Engineer: What surface does the binder cover on our target, platelet-activating factor acetylhydrolase IB subunit alpha2?

The target sequence: MSHGDSNPAAVPHAADDIQGDDRWMSQHNRFVSDCKDKEPDVLFVGDSMVQLLQQYEIWRELFSPLHALNFWIGGDTTGHVLWRLKNGELENIKPKVIVVWVGTNNYGNTAEEVAGGIEAIVRLINTQQPQAKVIVLGLLPRGEKPNPLRQKNAKVNHLLKASLPKLPNVQLLDVDAGFVHSDGTISYHDMFDFLHLTGGAYAKICKPLHELIMQLLEETPEEKRAALA

The starting minibinder, 91 residues long: QEEIANALKKMSDDQLEKLMQKLAEIQENHSGFDPEQIEELMEHLQNGDYDGLFFAFVRMADEYDEEYDEDDEELKELNRMIAKVFNQRYI

Here is the predicted structure of the unmutated complex.
């Protein structure tokens, strides 16, 4: 990771406007506007994996009461998330917990590159939001049957297990609830298109995530000081 | 590089056409799917509204998961075809 040769997954870049209607930038600008009007305690940032979570009842049950904001753009890579966070989506807010879930869409990157991109996101958050505790969600297996993307995503998680403990205020949460069965398949009852989770599958991962978020929120010094006053 | 990009675009268009044909077949054969939901998927696909297609499919899949306890081979086939479209969209 020497200076001069950058990891392409750690290079911030905006998405191309392929459909010609500016939808990616418009979504980003909406999140920047939210930063001016809202005071979230919990921020989610990522791709369609966090987007879809917000569509299910479990979001309303577990995360809406925490005043959580969700800065999702479907299809985003690590470089897209990095760009958005550098370009306004962390301004004017002071979340206590930031949940990061991104990397499964980095098809043109190696596992080492994807892990480095996620680390760059964590470092950016550590610099711009030093008060925030970061939860990195591990990448999930995907595809109905065994395939190279499963090995790549598992390798990313393995690399992050080694590297994230060296960074401040971050931990990796493994969210694989045993989605790959003994015959090597993923059920459409868990992932309806063998990537995106069903409501039932989100319920399996959201319980440990919610418990961790609640633990981190209770550790805030302001909350403890207020209780003593 | 341009030749490779054009080939990938053509593959994506072929998968979209196959998905449209499958949806039309389901609607004509009355295979137990809600015809209004199938029509909604087809409308999004025709308009190139892939975000709308995605969320319409999520709603349909969630409703079927609540109503059916058995593996449904037609739903599996549809899910595989949808997965191919989204893989092309997100690659």
């Amino acid at each position: 990771m020497s200076h001069g040769d950058s990891n392409p997954a750690a290079v911030p870049h905006a998405a191309d406007d392929i459909q010609g209607d500016d939808r990616w930038m418009s979504q980003h600008n909406r999140f920047v506007s939210d930063c001016k009007d809202k005071e979230p305690d919990v921020l989610f940032v990522g791709d369609s994996m966090v987007q879809l979570l917000q569509q299910y009842e479990i979001w309303r049950e577990l995360f809406s009461p925490l005043h959580a904001l969700n800065f999702w753009i479907g299809g985003d890579t690590t470089g897209h998330v990095l760009w958005r966070l550098k370009n306004g989506e962390l301004e004017n807010i002071k979340p206590k917990v930031i949940v990061v879930w991104v990397g499964t869409n980095n098809y043109g990157n190696t596992a080492e590159e994807v892990a480095g991109g996620i680390e760059a996101i964590v470092r950016l958050i550590n610099t711009q939001q030093p008060q925030a505790k970061v939860i990195v969600l591990g990448l999930l297996p995907r595809g109905e049957k065994p395939n190279p993307l499963r090995q790549k995503n598992a390798k990313v998680n393995h690399l992050l297990k080694a590297s994230l403990p060296k960074l401040p205020n971050v931990q990796l949460l493994d969210v694989d609830a045993g989605f790959v069965h003994s015959d090597g398949t993923i059920s459409y009852h868990d992932m309806f298109d063998f990537l995106h989770l069903t409501g039932g599958a989100y319920a399996k991962i959201c319980k440990p995530l919610h418990e961790l978020i609640m633990q981190l929120l209770e550790e805030t010094p302001e909350e403890k000081r207020a209780a003593l006053a | 590089q341009e030749e490779i990009a054009n080939a990938l675009k053509k593959m994506s268009d072929d998968q979209l056409e196959k998905l449209m044909q499958k949806l039309a077949e389901i609607q004509e054969n009355h295979s137990g799917f809600d015809p209004e939901q199938i029509e909604e998927l087809m409308e999004h696909l025709q308009n190139g509204d892939y975000d709308g297609l995605f969320f319409a499919f999520v709603r349909m899949a969630d409703e079927y998961d609540e109503e059916y306890d058995e593996d449904d081979e037609e739903l599996k086939e549809l899910n595989r075809m949808i997965a191919k479209v989204f893989n092309q969209r997100y690659i």

Analyst: It covers a helical patch around target Leu52 and nearby loops bearing the aromatics Tyr188, Phe192 and Phe194, mainly using its third and fourth helices. All structures and outcomes here are computed predictions, plausible but not verified by measurement.

Engineer: Summarise what F57L with Y90F means for binding.

Analyst: Reduced predicted binding, so the starting design remains the baseline. There, binder Phe57 rests on target Phe192, and binder Tyr90 on target Gly74 and Gly75. Losing a ring or a hydroxyl may matter, but the variant has no reliable placement to show which.

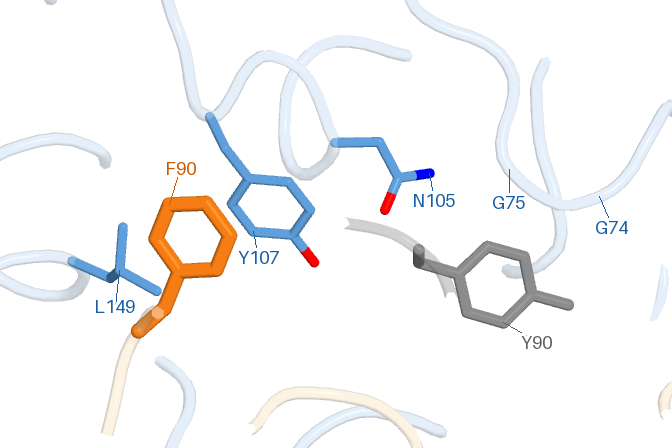
Y90F overlaid on the earlier pose near target Gly74, Gly75 and Tyr107, with the old side chain gray, the new one orange and target residues blue. The close-ups each come from a single predicted structure, whose polar contacts are dashed; the text counts only contacts that most of the models share.

Engineer: Is R80Q with Y90F a gain or a loss?

Analyst: A predicted loss. Binder Arg80, in helix 4, forms a salt bridge with target Glu144, which neutral glutamine cannot do. The new pose is uncertain, and although Y90F features in both losing rounds, neither isolates it.

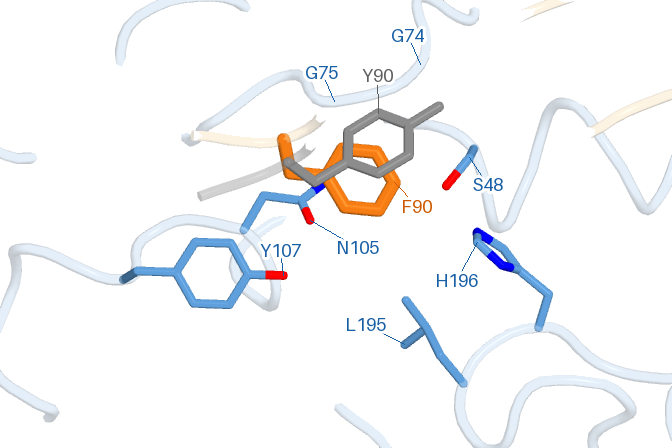
Y90F overlaid on the earlier pose near target Gly74, Gly75 and His196.

Engineer: How do F54Y and K76P alter recognition of the target?

Analyst: Predicted recognition worsens. Binder Phe54 nestles against target Leu52, Phe192 and His196, while binder Lys76 lies on target Tyr188. The variant cannot be placed confidently. A hydroxyl may suit that largely nonpolar site poorly, and proline could disrupt helix 4.

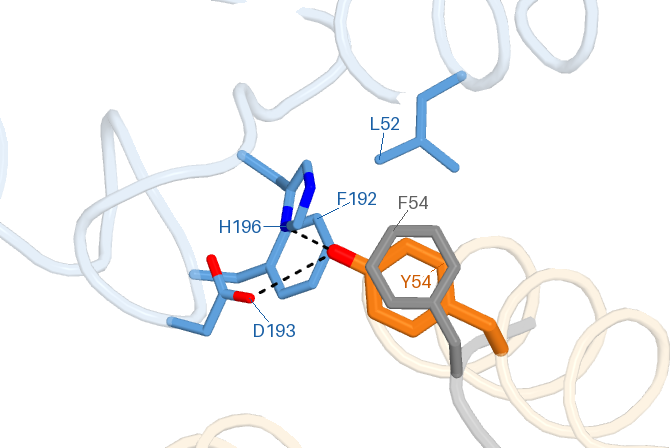
F54Y beside target Leu52, Phe192 and His196.

Engineer: What happens if we go with D65A, D69P and N79H?

Analyst: Predicted binding improves greatly, making this the baseline. In helix 4, His79 keeps asparagine's packing on target Phe192 and hydrogen bond to its backbone, and also reaches target Tyr188 and Phe194. A polar ring plausibly suits this aromatic cluster.

In the binder's preceding loop, Ala65 has a backbone hydrogen bond to target His189, replacing aspartate's bond, and Pro69 gains one to target Tyr188, where Asp69 had no stable contact. The pose shifts: binder Phe55, Tyr68 and Glu70 pick up target Leu52, His189 and Ser187 respectively, while the tail loses packing on target Gly75 and Tyr107. No single change can claim the credit.

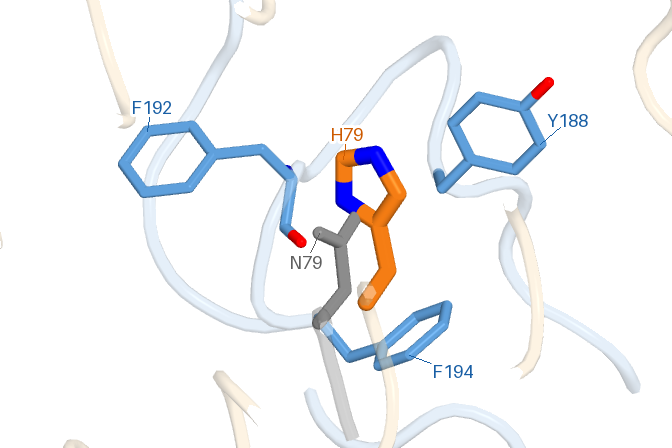
N79H among target Tyr188, Phe192 and Phe194.

Engineer: Summarise the effect of A83I with R89K.

Analyst: Sharply reduced binding is predicted, with no dependable pose. Binder Ala83 sits against target Asp193, where a bulky, branched isoleucine may not fit. Binder Arg89 only grazes target Tyr107, so position 83 is the likelier cause, though that is an inference.

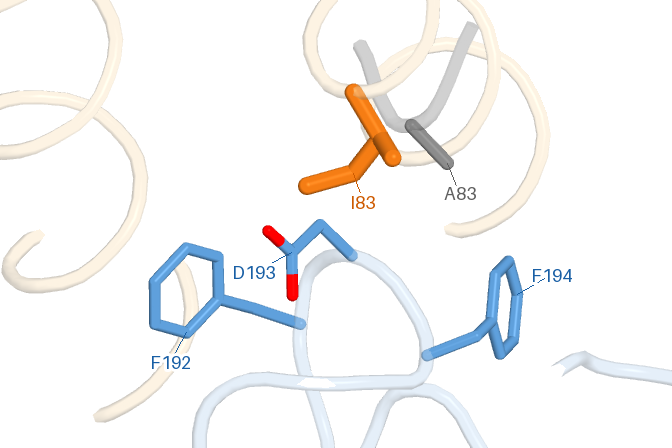
A83I overlaid on the earlier pose near target Phe192, Asp193 and Phe194.

Engineer: In your view, is L75F with R89F a gain or a loss?

Analyst: Seemingly a loss, as modelled. Binder Phe75 lies against target Tyr188 as leucine does, so its bulk finds no new partner. In the tail, Phe89 gives up arginine's faint touch on target Tyr107. These small differences leave the decline largely unexplained.

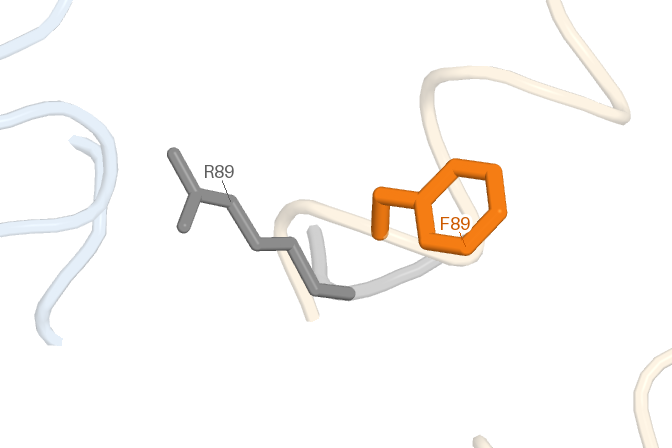
R89F with the old binder overlaid on the new pose and no target residue near enough to draw.

Engineer: How does recognition respond to D51E with L75Y?

Analyst: It is predicted to worsen. Binder Glu51 brushes target Gln51 and Trp72, where the baseline's aspartate has no lasting contact, and binder Tyr75 stays on target Tyr188. The binder moves, bringing its Phe86 onto target Asp193 but losing packing on target Leu52 and Ser187. Leucine may fit position 75 better than a ring, though neither aromatic comes alone.

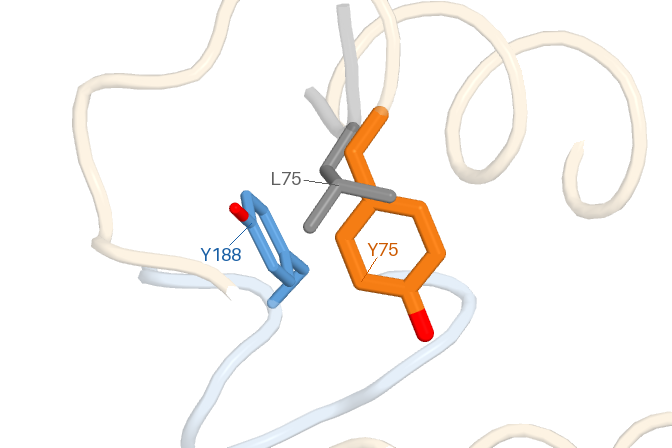
L75Y beside target Tyr188.

Engineer: What happens to binding with F54I and H79Q?

Analyst: It gets much weaker in the prediction, and the pose is unresolved. Binder Phe54 and His79 both contact target Phe192, from different helices. Isoleucine is still hydrophobic and glutamine can still hydrogen-bond, so the flat face of one or both rings may be what is missing.

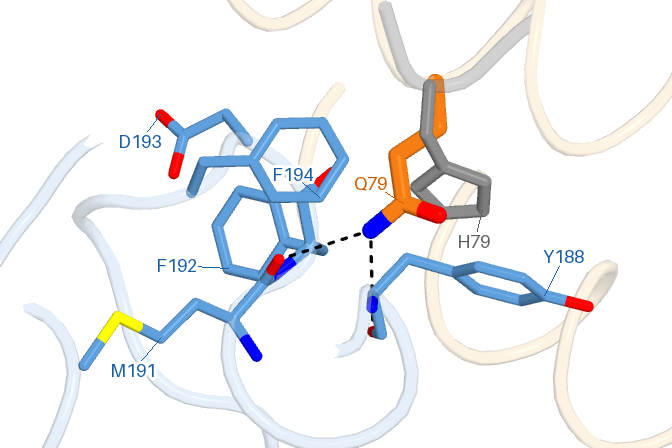
H79Q near target Tyr188, Phe192 and Phe194.

Engineer: Sum up the consequence of F55M with E70V.

Analyst: Reduced binding, as computed. Binder Met55 keeps target Leu52 and Gln55 but loses phenylalanine's contact with target Gln51. Binder Val70 cannot make glutamate's hydrogen bond to target Ser187 and scarcely reaches target His189. The pose shifts, and binder Ala65 and Pro69 lose their backbone bonds, suggesting a less securely seated loop.

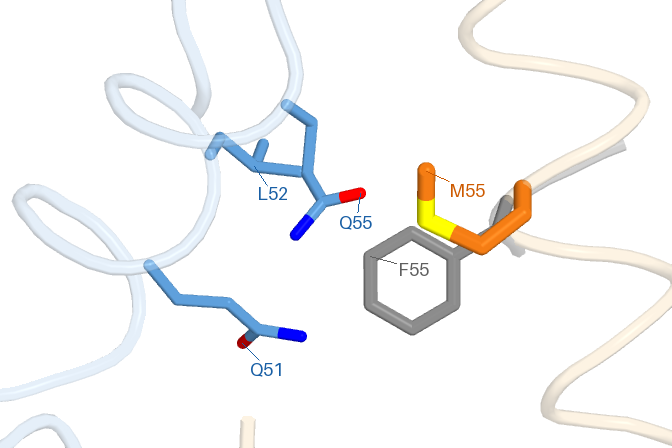
F55M beside target Gln51, Leu52 and Gln55.

Engineer: Does F55W with Q88P count as a gain or a loss?

Analyst: A predicted gain, and both changes join the baseline. In helix 3, Trp55 meets target Gln51, Leu52 and Gln55 as phenylalanine does, perhaps covering them more fully. Binder position 88 stays clear of the target, but binder Tyr90 gains packing on target Phe194, so proline may help by shaping the tail.

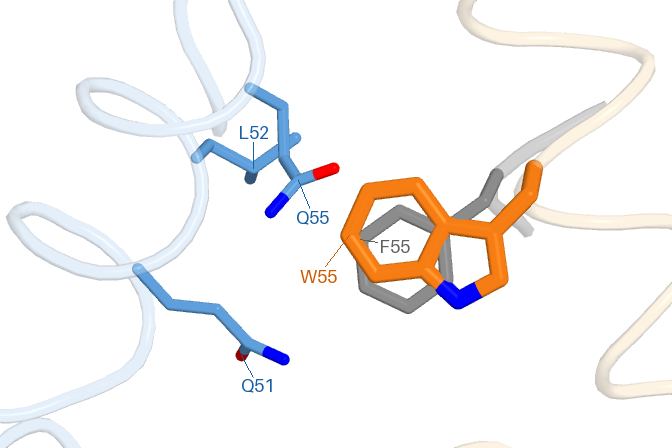
F55W beside target Gln51, Leu52 and Gln55.

Engineer: How do E3R, A65H and R89M affect recognition?

Analyst: Predicted recognition is essentially unchanged, so the baseline stands. Binder position 3 trades a marginal contact with target Gly75 for one with target Arg23. Binder His65 keeps the backbone bond to target His189, and binder Met89 adds target Leu149 to arginine's packing on target Tyr107. Helix 4 also gains contacts with target Phe194, without evident net benefit.

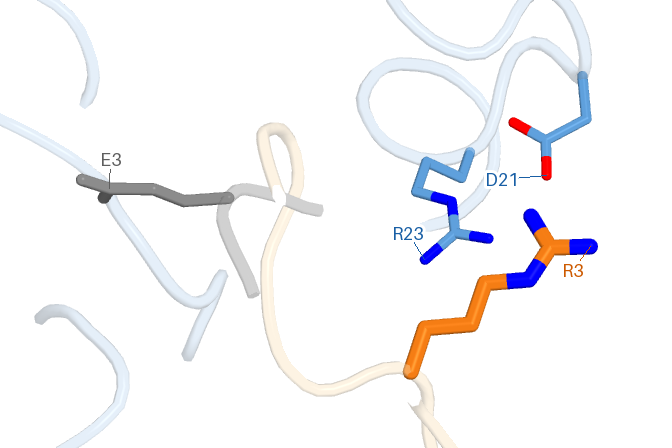
E3R near target Asp21 and Arg23, with the old binder overlaid on the new pose.

Engineer: And if we go with E70H and R89H?

Analyst: Expected binding is roughly the same, and neither is kept. Binder His70 exchanges glutamate's hold on target Ser187 for a backbone bond to target His189, while binder His89 reaches target Leu149 as well as Tyr107. The loop between the helices loses some backbone bonds and gains others, which may balance out.

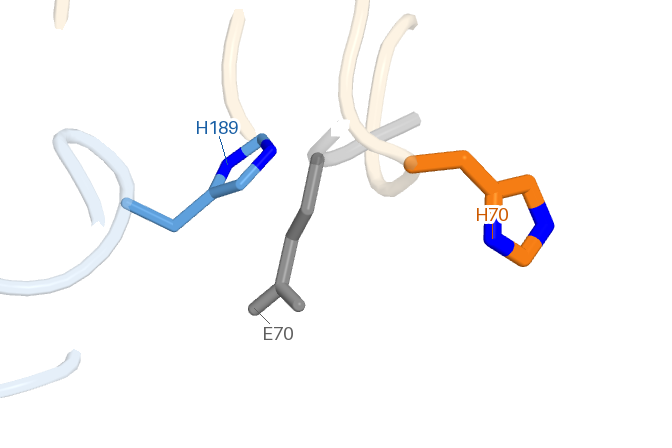
E70H near target His189, with the old binder overlaid on the new pose.

Engineer: Summarise what K76I with I91Q does.

Analyst: Enhanced predicted binding, and both enter the baseline. Binder Ile76 lies on target Tyr188 as lysine does, and a wholly nonpolar side chain may suit that ring better. Binder position 91 has no persistent contact either way. Elsewhere, binder Asn87 swaps a hydrogen bond with target Arg142 for one with Asp193, binder Asp62 loses its bond to target Gly199, and binder Arg80 nears the like-charged target Lys145. Such mixed contacts do not settle the cause.

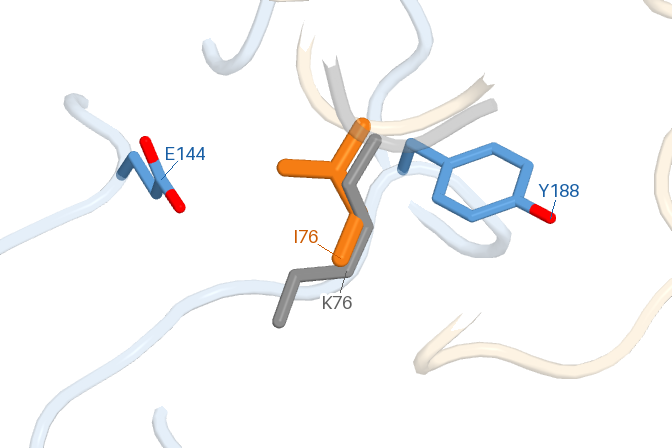
K76I near target Glu144 and Tyr188.

Engineer: Is N6I with M60L a gain or a loss?

Analyst: Seemingly neither; the prediction is a wash, and the baseline holds. Binder Ile6 skims target Ser48 and Gln51 besides Gly74, which asparagine already grazes. Binder position 60 remains off the interface. A new backbone bond from binder Ile4 to target Arg23 brings no clear advantage.

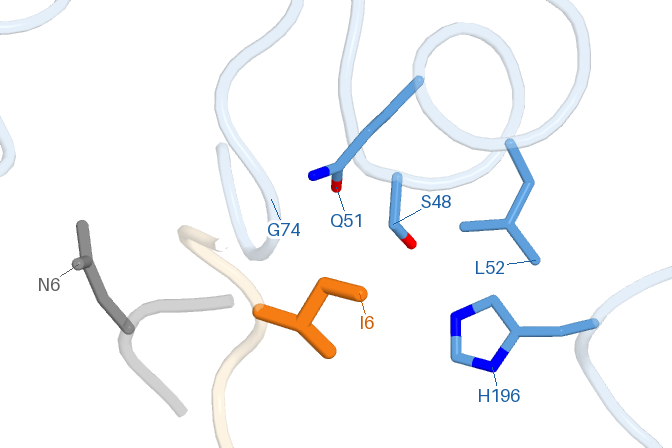
N6I near target Ser48, Gln51 and Gly74, with the old binder overlaid on the new pose.

Engineer: How do V58M and E73P alter recognition?

Analyst: Modelled recognition worsens greatly, leaving no trustworthy pose. Binder Val58 fits against target Tyr56 and Phe192, where a longer methionine might crowd the interface. Binder Glu73 has no regular target partner, but proline could disturb helix 4. Either could be responsible.

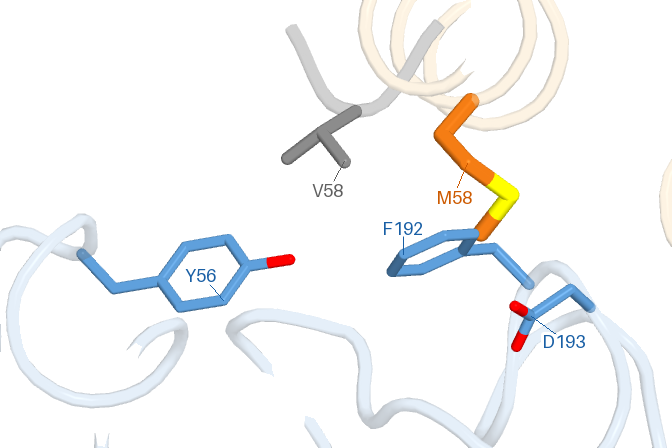
V58M overlaid on the earlier pose near target Tyr56, Phe192 and Asp193.

Engineer: Which design comes out best overall?

Analyst: The one carrying F55W, D65A, D69P, K76I, N79H, Q88P and I91Q. It is predicted to bind far better than the start, with a confidently modelled interface.

Its sequence: QEEIANALKKMSDDQLEKLMQKLAEIQENHSGFDPEQIEELMEHLQNGDYDGLFWAFVRMADEYAEEYPEDDEELIELHRMIAKVFNPRYQ

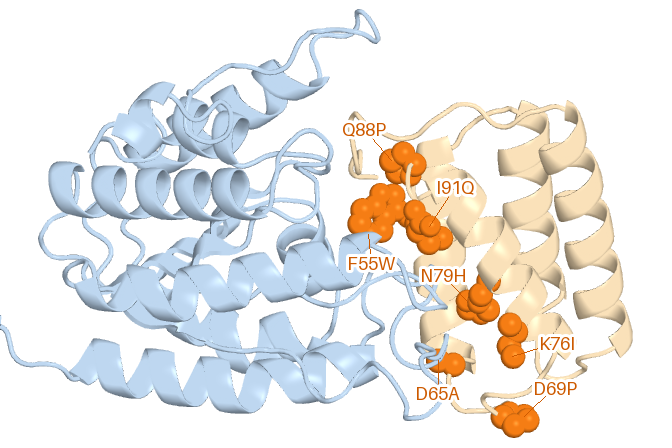
The whole final complex, with the target pale blue, the binder pale orange and side chains that differ from the start as orange spheres.

Engineer: What does this target want from a binder?

Analyst: The predictions favor close packing around its aromatics. On binder helix 3, that means rings at 54 and 57 and compact Val58 around target Phe192, plus broad Trp55 over the helical patch. On helix 4, nonpolar Leu75 and Ile76 meet target Tyr188, His79 combines ring packing with a hydrogen bond, and small Ala83 sits against target Asp193.

They also favor polar anchors: backbone bonds from the connecting loop to target Tyr188 and His189, and binder Glu70, Arg80 and Asn87 paired with target Ser187, Glu144 and Asp193 respectively.

Because changes come in groups, the cautions are tentative: avoid removing rings at binder positions 54, 55, 57 and 79, adding bulk at 58, 75 or 83, or putting proline in helix 4. Extra glancing contacts from the binder's N-terminus show no predicted benefit.